How does an antibody hold on to a surface that mixes charges of both signs with prolines and aromatic rings? Charged groups resist losing their water unless they find partners, while rings favor close, nonpolar company. That is the problem posed by this site, a patch of loops and helices on an NADP-dependent oxidoreductase domain-containing protein from leotiomyceta.

The target sequence, possibly a single domain of the protein: MPTIQGKEVGPIGLGLMGFTWRANPCSQEQAFETMRAALANGCNFWNGGEFYGPPEYNSLVLLERYFEKYPEDADKVLISIKGGINPKTYMSDASPENTRRSLDDSIAQLKGRKKLDLFEFGRRDQNVPMEETFKLIQEEYINTGKLGGISLSEVRAETIHEAVKYVKVEAVEVELSL

The starting antibody Fv: VH: EVKLEESGGGLVQPGGSMKLSCAASGFDFKRYYMDWVRQSPEKGLEWVAEIDTKSFKYAIHYAESVKGRFTVSRDDSKSSVYLQMNSLRAEDTGIYYCSGLYGAYWGQGTLVTVSA VL: QVVLTQSPGIMSASPGEKVTITCSASSSDGAMYWFQQKPGTSPKLWIYSATMLASGVPARFRGSGSGTSYSLTISRMEAEDAATYYCQQTTVTSATFGGGTKLEIK

In silico complex, binder last:
Amino acid sequence: MPTIQGKEVGPIGLGLMGFTWRANPCSQEQAFETMRAALANGCNFWNGGEFYGPPEYNSLVLLERYFEKYPEDADKVLISIKGGINPKTYMSDASPENTRRSLDDSIAQLKGRKKLDLFEFGRRDQNVPMEETFKLIQEEYINTGKLGGISLSEVRAETIHEAVKYVKVEAVEVELSL
Amino acid sequence: EVKLEESGGGLVQPGGSMKLSCAASGFDFKRYYMDWVRQSPEKGLEWVAEIDTKSFKYAIHYAESVKGRFTVSRDDSKSSVYLQMNSLRAEDTGIYYCSGLYGAYWGQGTLVTVSA
Amino acid sequence: QVVLTQSPGIMSASPGEKVTITCSASSSDGAMYWFQQKPGTSPKLWIYSATMLASGVPARFRGSGSGTSYSLTISRMEAEDAATYYCQQTTVTSATFGGGTKLEIK
Repeated sequence: MPTIQGKEVGPIGLGLMGFTWRANPCSQEQAFETMRAALANGCNFWNGGEFYGPPEYNSLVLLERYFEKYPEDADKVLISIKGGINPKTYMSDASPENTRRSLDDSIAQLKGRKKLDLFEFGRRDQNVPMEETFKLIQEEYINTGKLGGISLSEVRAETIHEAVKYVKVEAVEVELSL
Repeated sequence: EVKLEESGGGLVQPGGSMKLSCAASGFDFKRYYMDWVRQSPEKGLEWVAEIDTKSFKYAIHYAESVKGRFTVSRDDSKSSVYLQMNSLRAEDTGIYYCSGLYGAYWGQGTLVTVSA
Repeated sequence: QVVLTQSPGIMSASPGEKVTITCSASSSDGAMYWFQQKPGTSPKLWIYSATMLASGVPARFRGSGSGTSYSLTISRMEAEDAATYYCQQTTVTSATFGGGTKLEIK
């Protein structure tokens, strides 16, 4: 069984986007039932996003409430949270300021009920050197224990090879479409 | 429950000054940039100013129409944002809203009337 | 300064009609937002990031577009959709509203 951050992970993860980022989301109770069932069946890698939903009900809000109700599950689940998006433009923004904002806000929204295991990056911000951003994350968040590591989403192999020079990359997410 | 409540509006003569306040509750105010937006029948909605968080060094941006005359500020300990308006003109007349949480929440507005 | 041009300025639609409101921006540097406002109330965030519906917005609403050309579409007009709709483009340093589109029910 593969491991991430020392935790065994099942072959299938759970995407949280559909619980919060839609016009008529299911009830929170229904979302929790689905999340509990997924965990009971070995689906313990959960992917969300800082902006998957409005500020009052996004992936982080859902997770905080879930782990408030089911604190025993916090040690069983790995979470990967997509961030690094500028909240004004909704574009990738790897500047030091937005990187810190995104990480600090994501960690703060969990209210200590669950450690942020992975911070997920998608499309590269070509205006900021990858070295600068990933060294910041490694030094200020991973080395200090605030963050477990990063994951990468929809990136080219050369981006992965470069990233591993500066930061602990724990997972890579790719789109499966037919 | 998230609440934003503006105050401080009223009648003022051209060239005068006025300070608006916006009190916030029900969310972690210090984590969000805040905006002032005004509305008049002639112009509809018009963004006025924003002030960012401590992480962004409280960066401030103004609409060109108010730059040099208006000053935005915030006090995270009081969960409040302020708009100091100087050298007021008739075209500054309108309902002034504060807005937060990426535009998701707006106050009820406070009316500012600039008239001789 | 960014200029947003909304079209039309005012329109009417019968229940069940498809409605399209457009917003053209002078710059492609920002994200597009839409707000709904009814008389005597504050604006409500309706669509953010061009395509994402805000909380509580009915699924008959759709946002689309990119670059400098954006639209808000209602697949089937309902009476409660009568309101004024404003587009807004937000950059790192600025925000600009369009002039608004007043949508009336026939």

All structures and outcomes here come from computation, and none from experiment. Numbering runs sequentially along each chain, and binder residues are marked VH or VL. Each variant is compared with its parent, the best design so far.

What does the VL framework swap Y48M do?

Prediction: The modelled interaction is about as strong as before, and the parent stays. VL Tyr48 hydrogen-bonds to target Trp21 and rests against Tyr90. Methionine gives up both contacts but meets target Pro54 and Pro55, while VL Met52 picks up target Gly53 and Tyr90. The new packing may offset the loss.

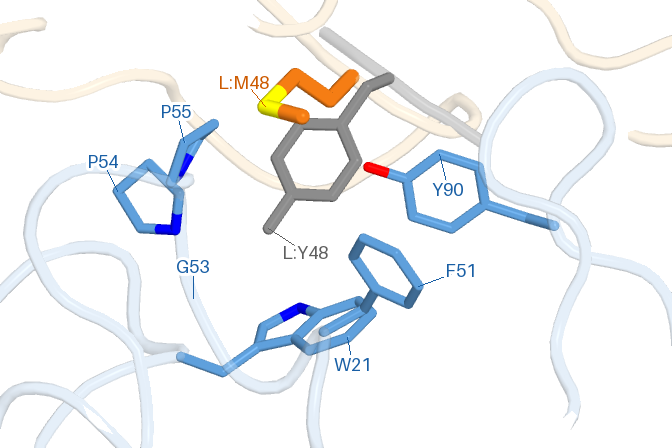
VL Y48M is shown with target Trp21, Pro54, Pro55 and Tyr90, the old side chain in gray, the new in orange and the target's residues in blue. Only one of the repeated predictions is pictured each time, with dashes for its possible hydrogen bonds; the text goes by what most predictions agree on, which may be fewer bonds.

What happens when VH R31S and Y33F are combined with VL Y33H and S55D?

Prediction: This variant is a far poorer predicted binder and is dropped. In the parent, VH Arg31 forms a salt bridge with target Asp105, VH Tyr33 lies against target Lys88, VL Tyr33 hydrogen-bonds to the target backbone at Pro87 and Lys88, and VL Ser55 touches target Pro54. The variant cannot be placed reliably on the target, and no single swap can be blamed.

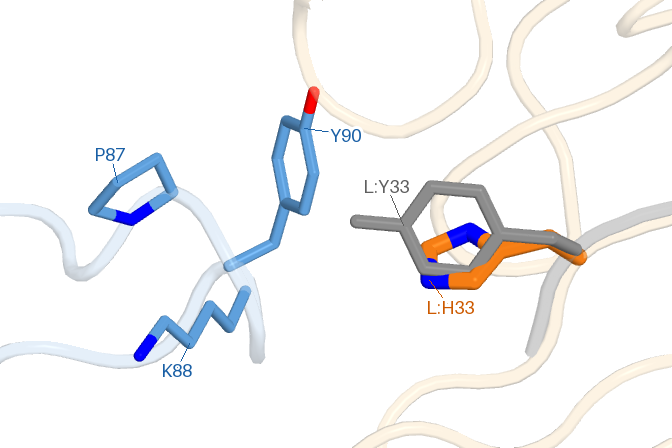
VL Y33H, laid onto the parent's pose, is shown with target Pro87, Lys88 and Tyr90.

How does VH F56N, in CDR-H2, fare?

Prediction: It is predicted to weaken binding greatly, so phenylalanine stays. The ring lies against Glu97, Asn98 and Arg101 in a helical part of the target. Even these polar residues offer carbon stems to pack against, and a short, polar asparagine probably covers them poorly, although the variant yields no dependable structure to check.

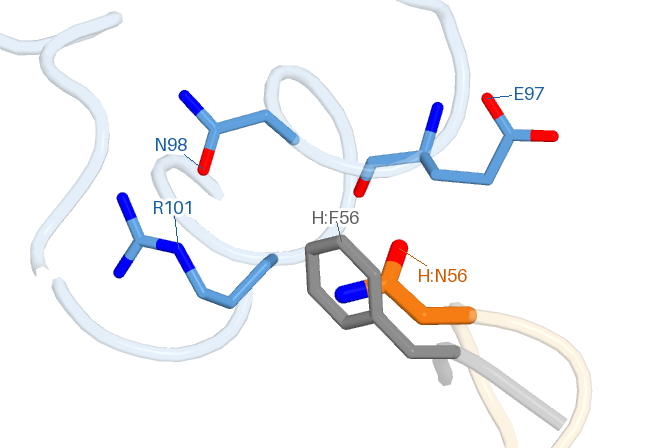
VH F56N appears with target Glu97, Asn98 and Arg101.

What about VL A31T, in CDR-L1?

Prediction: The modelled interaction gets stronger, and this variant becomes the parent. Both alanine and threonine touch Thr89 in a target loop. The larger side chain may fit more snugly, but no new contact appears to explain the gain.

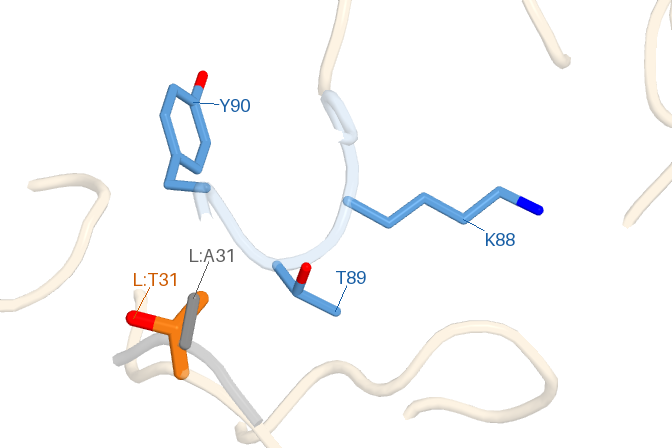
VL A31T is shown beside target Lys88, Thr89 and Tyr90.

What follows from VH Y102R, in CDR-H3?

Prediction: The result is a better predicted binder, and the swap is carried forward. Arginine keeps the tyrosine's contacts with target Phe51, Pro55 and Pro87, plausibly through its long stem and flat tip. Elsewhere, VH Ser55 comes to rest on target Arg101, and VL Tyr33 loses its hydrogen bond to the target Pro87 backbone. The new positive charge also sits near target Arg101, normally a liability, so the contacts do not clearly account for the improvement.

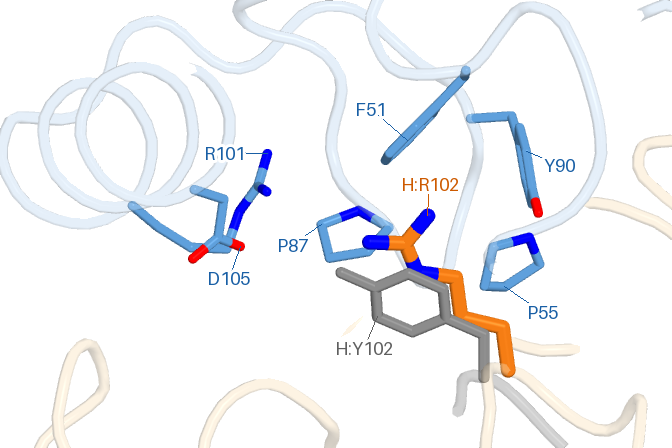
VH Y102R is drawn with target Phe51, Pro55, Pro87 and Arg101.

What is the effect of VL V92E, in CDR-L3?

Prediction: The swap is predicted to be very harmful and is discarded. VL Val92 hydrogen-bonds to target Lys88 through its backbone, which glutamate could do in principle, yet the variant has no trustworthy binding arrangement. The cause is unclear, but adding an acid near a lysine evidently does not guarantee a gain.

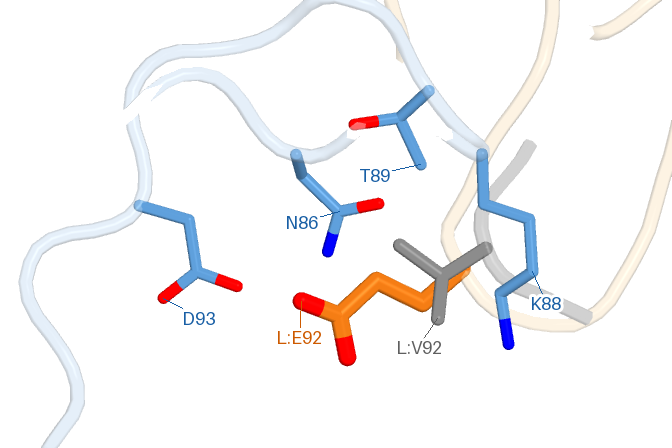
VL V92E is shown with target Asn86, Lys88, Thr89 and Asp93.

How do VH Y32F and K57N fare together with VL A50M and T51I?

Prediction: Together they are predicted to strengthen binding, and all four enter the parent. VH Phe32, in CDR-H1, touches target Pro55 just as the tyrosine does. The other three positions, in CDR-H2 and CDR-L2, make no lasting target contact before or after. VL Thr31 gains a hydrogen bond to the target Thr89 backbone, while VL Tyr33 loses contact with target Tyr90. The loops may settle differently, but no individual swap can take the credit.

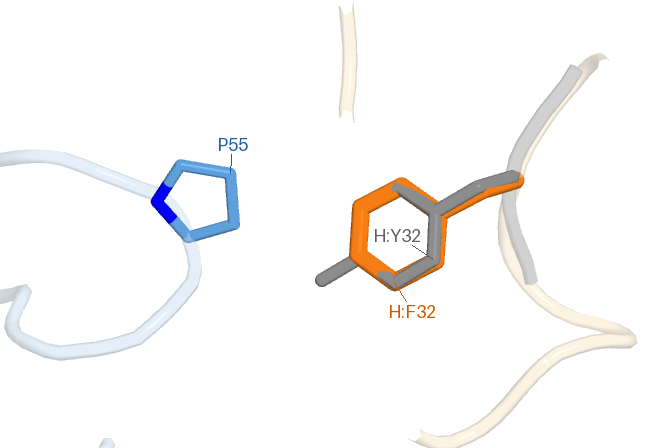
VH Y32F appears next to target Pro55.

What does VH Y105E, in CDR-H3, change?

Prediction: It is predicted to be harmless but no real help, so the parent keeps tyrosine. The hydrogen bond to target Glu56 disappears, and glutamate finds no regular partner. A new bond between the backbones of VL Gly56 and target Ala23 may compensate.

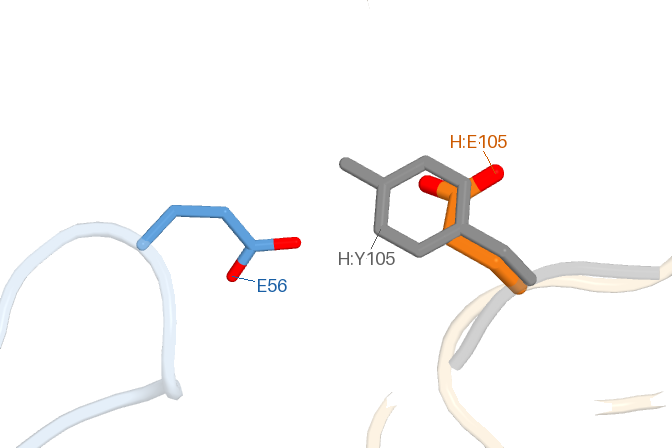
VH Y105E is shown with target Glu56.

What comes of combining VH F56H and R102I with VL Y33D and S49V?

Prediction: The modelled interaction gets much weaker, and the parent stands. These swaps alter the VH Phe56 contact with the target helix, the VH Arg102 contact with target Phe51, Pro55 and Pro87, the VL Tyr33 bond to the target Lys88 backbone, and the VL Ser49 contact with target Tyr90. The variant's placement is uncertain, and the effects cannot be separated.

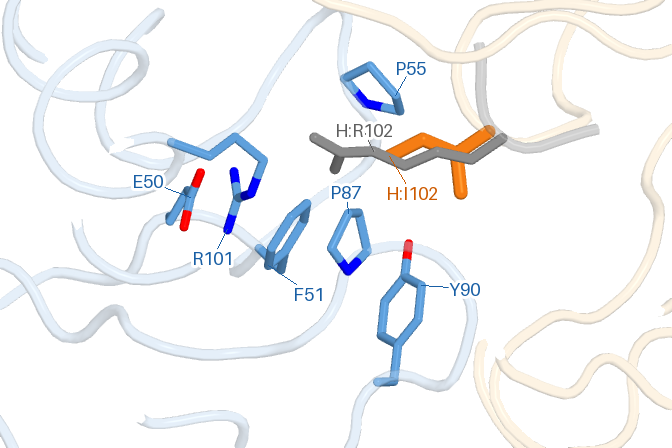
VH R102I is drawn with target Phe51, Pro55, Pro87 and Arg101.

How does VH F56M compare with the parent?

Prediction: It is about an equally good predicted binder, and phenylalanine is retained. Methionine touches the same target residues, Glu97, Asn98 and Arg101. Set beside the asparagine result, this suggests that the position needs a sizeable nonpolar side chain, though not necessarily a ring.

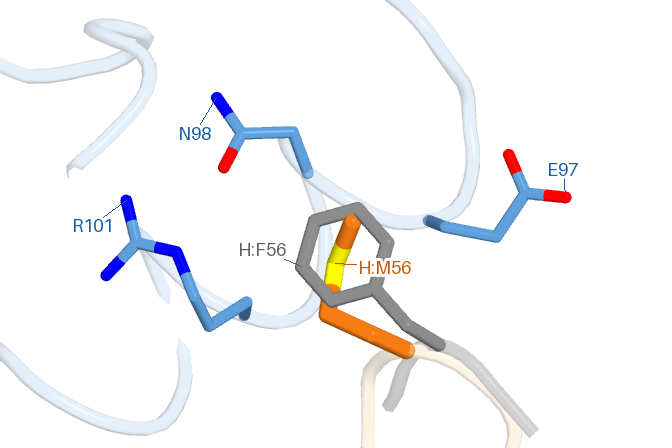
VH F56M is shown with target Glu97, Asn98 and Arg101.

What if VH F32S, F56W and R102I accompany VL S49G?

Prediction: The set is predicted to weaken binding sharply and is not kept. No reliable complex emerges. Serine and glycine remove side-chain bulk next to target Pro55 and Tyr90, respectively. Tryptophan may be too large against the helix, and isoleucine lacks arginine's reach, but none of these explanations is tested alone.

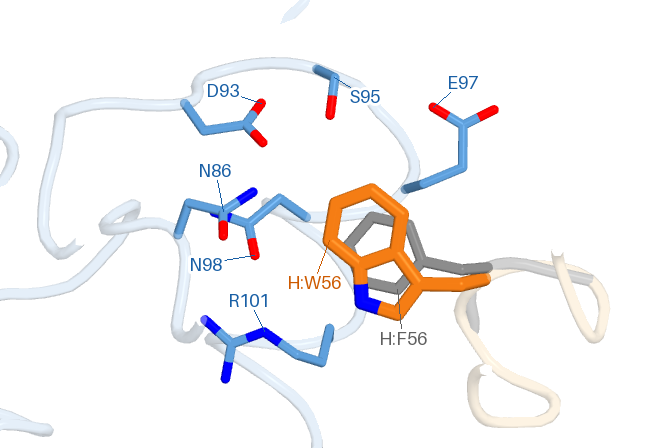
VH F56W appears with target Ser95, Glu97, Asn98 and Arg101.

What does VH L101E, in CDR-H3, do?

Prediction: This is a much poorer predicted binder, so leucine stays. Glutamate still touches target Pro55, as leucine does, but brings a negative charge close to target Glu56. Repulsion is the likely cause, and renewed contact between VL Tyr33 and target Tyr90 does not make up for it.

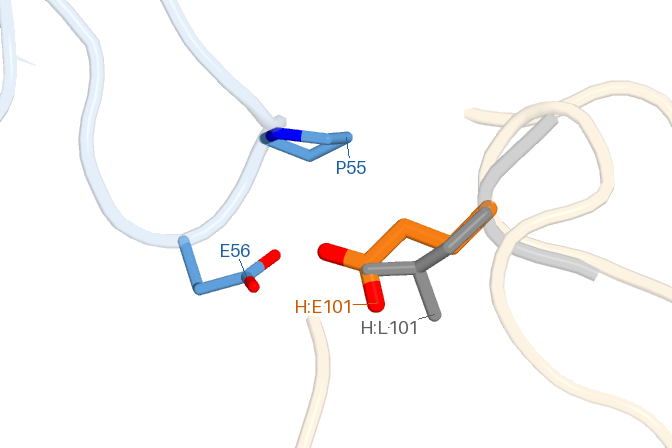
VH L101E is shown beside target Pro55 and Glu56.

And VH E50K, in CDR-H2?

Prediction: The modelled interaction gets far weaker, and the swap is rejected. VH Glu50 forms a salt bridge with target Lys88, whereas lysine touches that residue without pairing with its charge. The antibody shifts, losing the hydrogen bonds from VL Thr31 to target Thr89 and from VL Val92 to target Lys88. The salt bridge therefore seems to help position both chains.

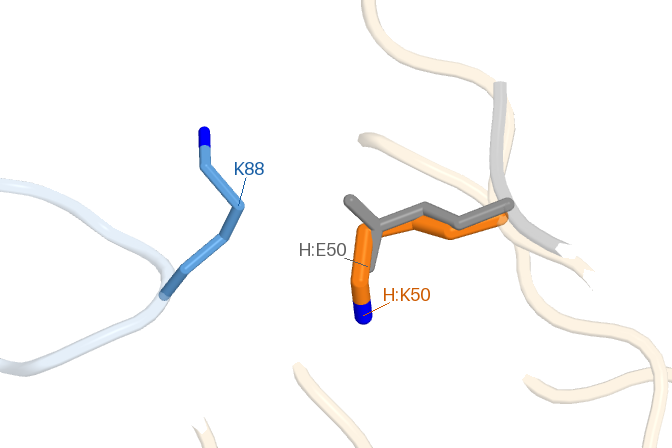
VH E50K is drawn with target Lys88.

What results from VH Y33N and R102K plus VL Y48T and S49R?

Prediction: The combination is predicted to be severely harmful, leaving the parent in place. It removes two tyrosines: VH Tyr33, against target Pro87 and Lys88, and VL Tyr48, against target Trp21 and Tyr90. It also changes the side chain on target Phe51 and puts a long arginine where serine meets target Tyr90. Lost aromatic packing or crowding could be responsible, but there is no credible structure to decide.

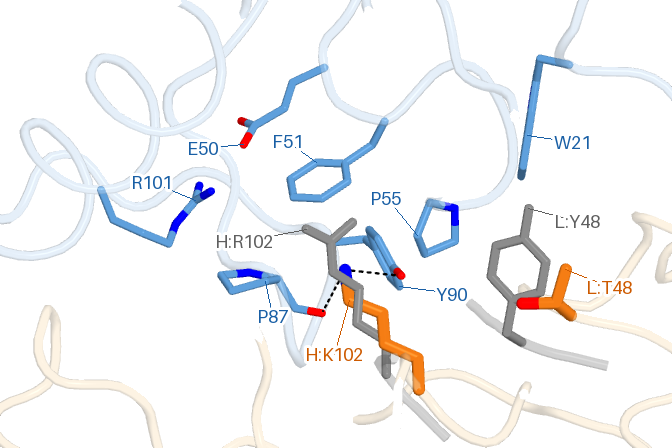
VH R102K and VL Y48T are shown with target Trp21, Phe51, Pro55, Pro87 and Tyr90.

How do VH R31L and D52N fare alongside VL Y33M and T91D?

Prediction: They give a far poorer predicted binder and are not adopted. VH Leu31 still touches target Asp105 but loses the salt bridge and the contact with Gln109. VH Asn52 gives up the salt bridge to target Lys88. VL Met33 loses the bond to that lysine's backbone and only grazes target Tyr90. In return, the VL Asp91 backbone bonds to target Lys88, VL Gly56 bonds to target Ala23, and the charge of VH Arg102 is no longer close to target Arg101. The lost polar contacts probably outweigh these gains, though their separate shares are unknown.

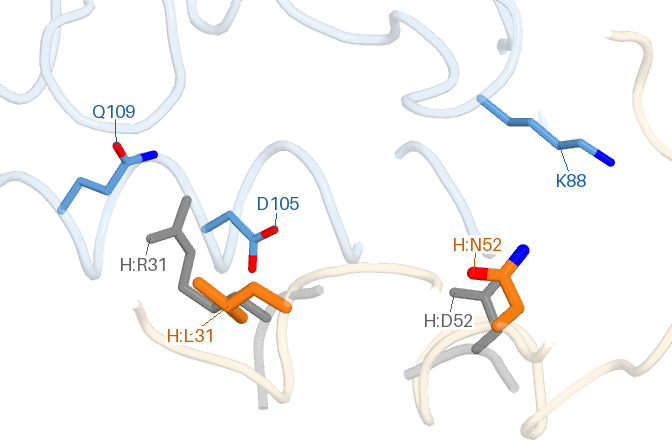
VH R31L and D52N appear with target Lys88, Asp105 and Gln109.

Which design comes out best overall?

It carries VH Y32F, K57N and Y102R with VL A31T, A50M and T51I. It is a far better predicted binder than the starting design, and its interface is modelled with confidence.

Its sequence: VH: EVKLEESGGGLVQPGGSMKLSCAASGFDFKRFYMDWVRQSPEKGLEWVAEIDTKSFNYAIHYAESVKGRFTVSRDDSKSSVYLQMNSLRAEDTGIYYCSGLRGAYWGQGTLVTVSA VL: QVVLTQSPGIMSASPGEKVTITCSASSSDGTMYWFQQKPGTSPKLWIYSMIMLASGVPARFRGSGSGTSYSLTISRMEAEDAATYYCQQTTVTSATFGGGTKLEIK

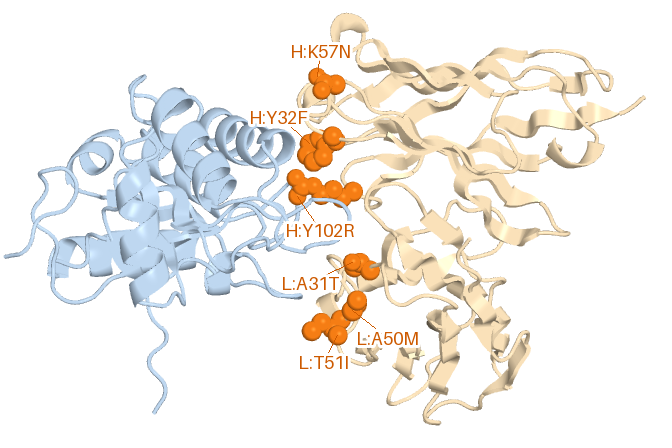
The whole final complex is shown with the target in pale blue, the binder in pale orange and the side chains that differ from the start as orange spheres.

What does this target want from a binder?

The predictions favor surrounding target Lys88 with acids at VH 50 and 52, a tyrosine at VH 33, and hydrogen bonds from VL Tyr33 and the VL Val92 backbone. Single swaps support VH Glu50 and VL Val92. The others, like VH Arg31 opposite target Asp105, change only in groups, so their importance is less certain.

The predictions also favor phenylalanine or methionine at VH 56 against the helix, nonpolar leucine at VH 101 against target Pro55, arginine over tyrosine at VH 102, and threonine over alanine at VL 31. There is some freedom at VL 48, which accepts methionine, and at VH 105, which accepts glutamate.

They argue against a positive charge at VH 50, glutamate at VH 101 or VL 92, and a small polar side chain at VH 56. Replacing several contact residues at once is also predicted to be costly.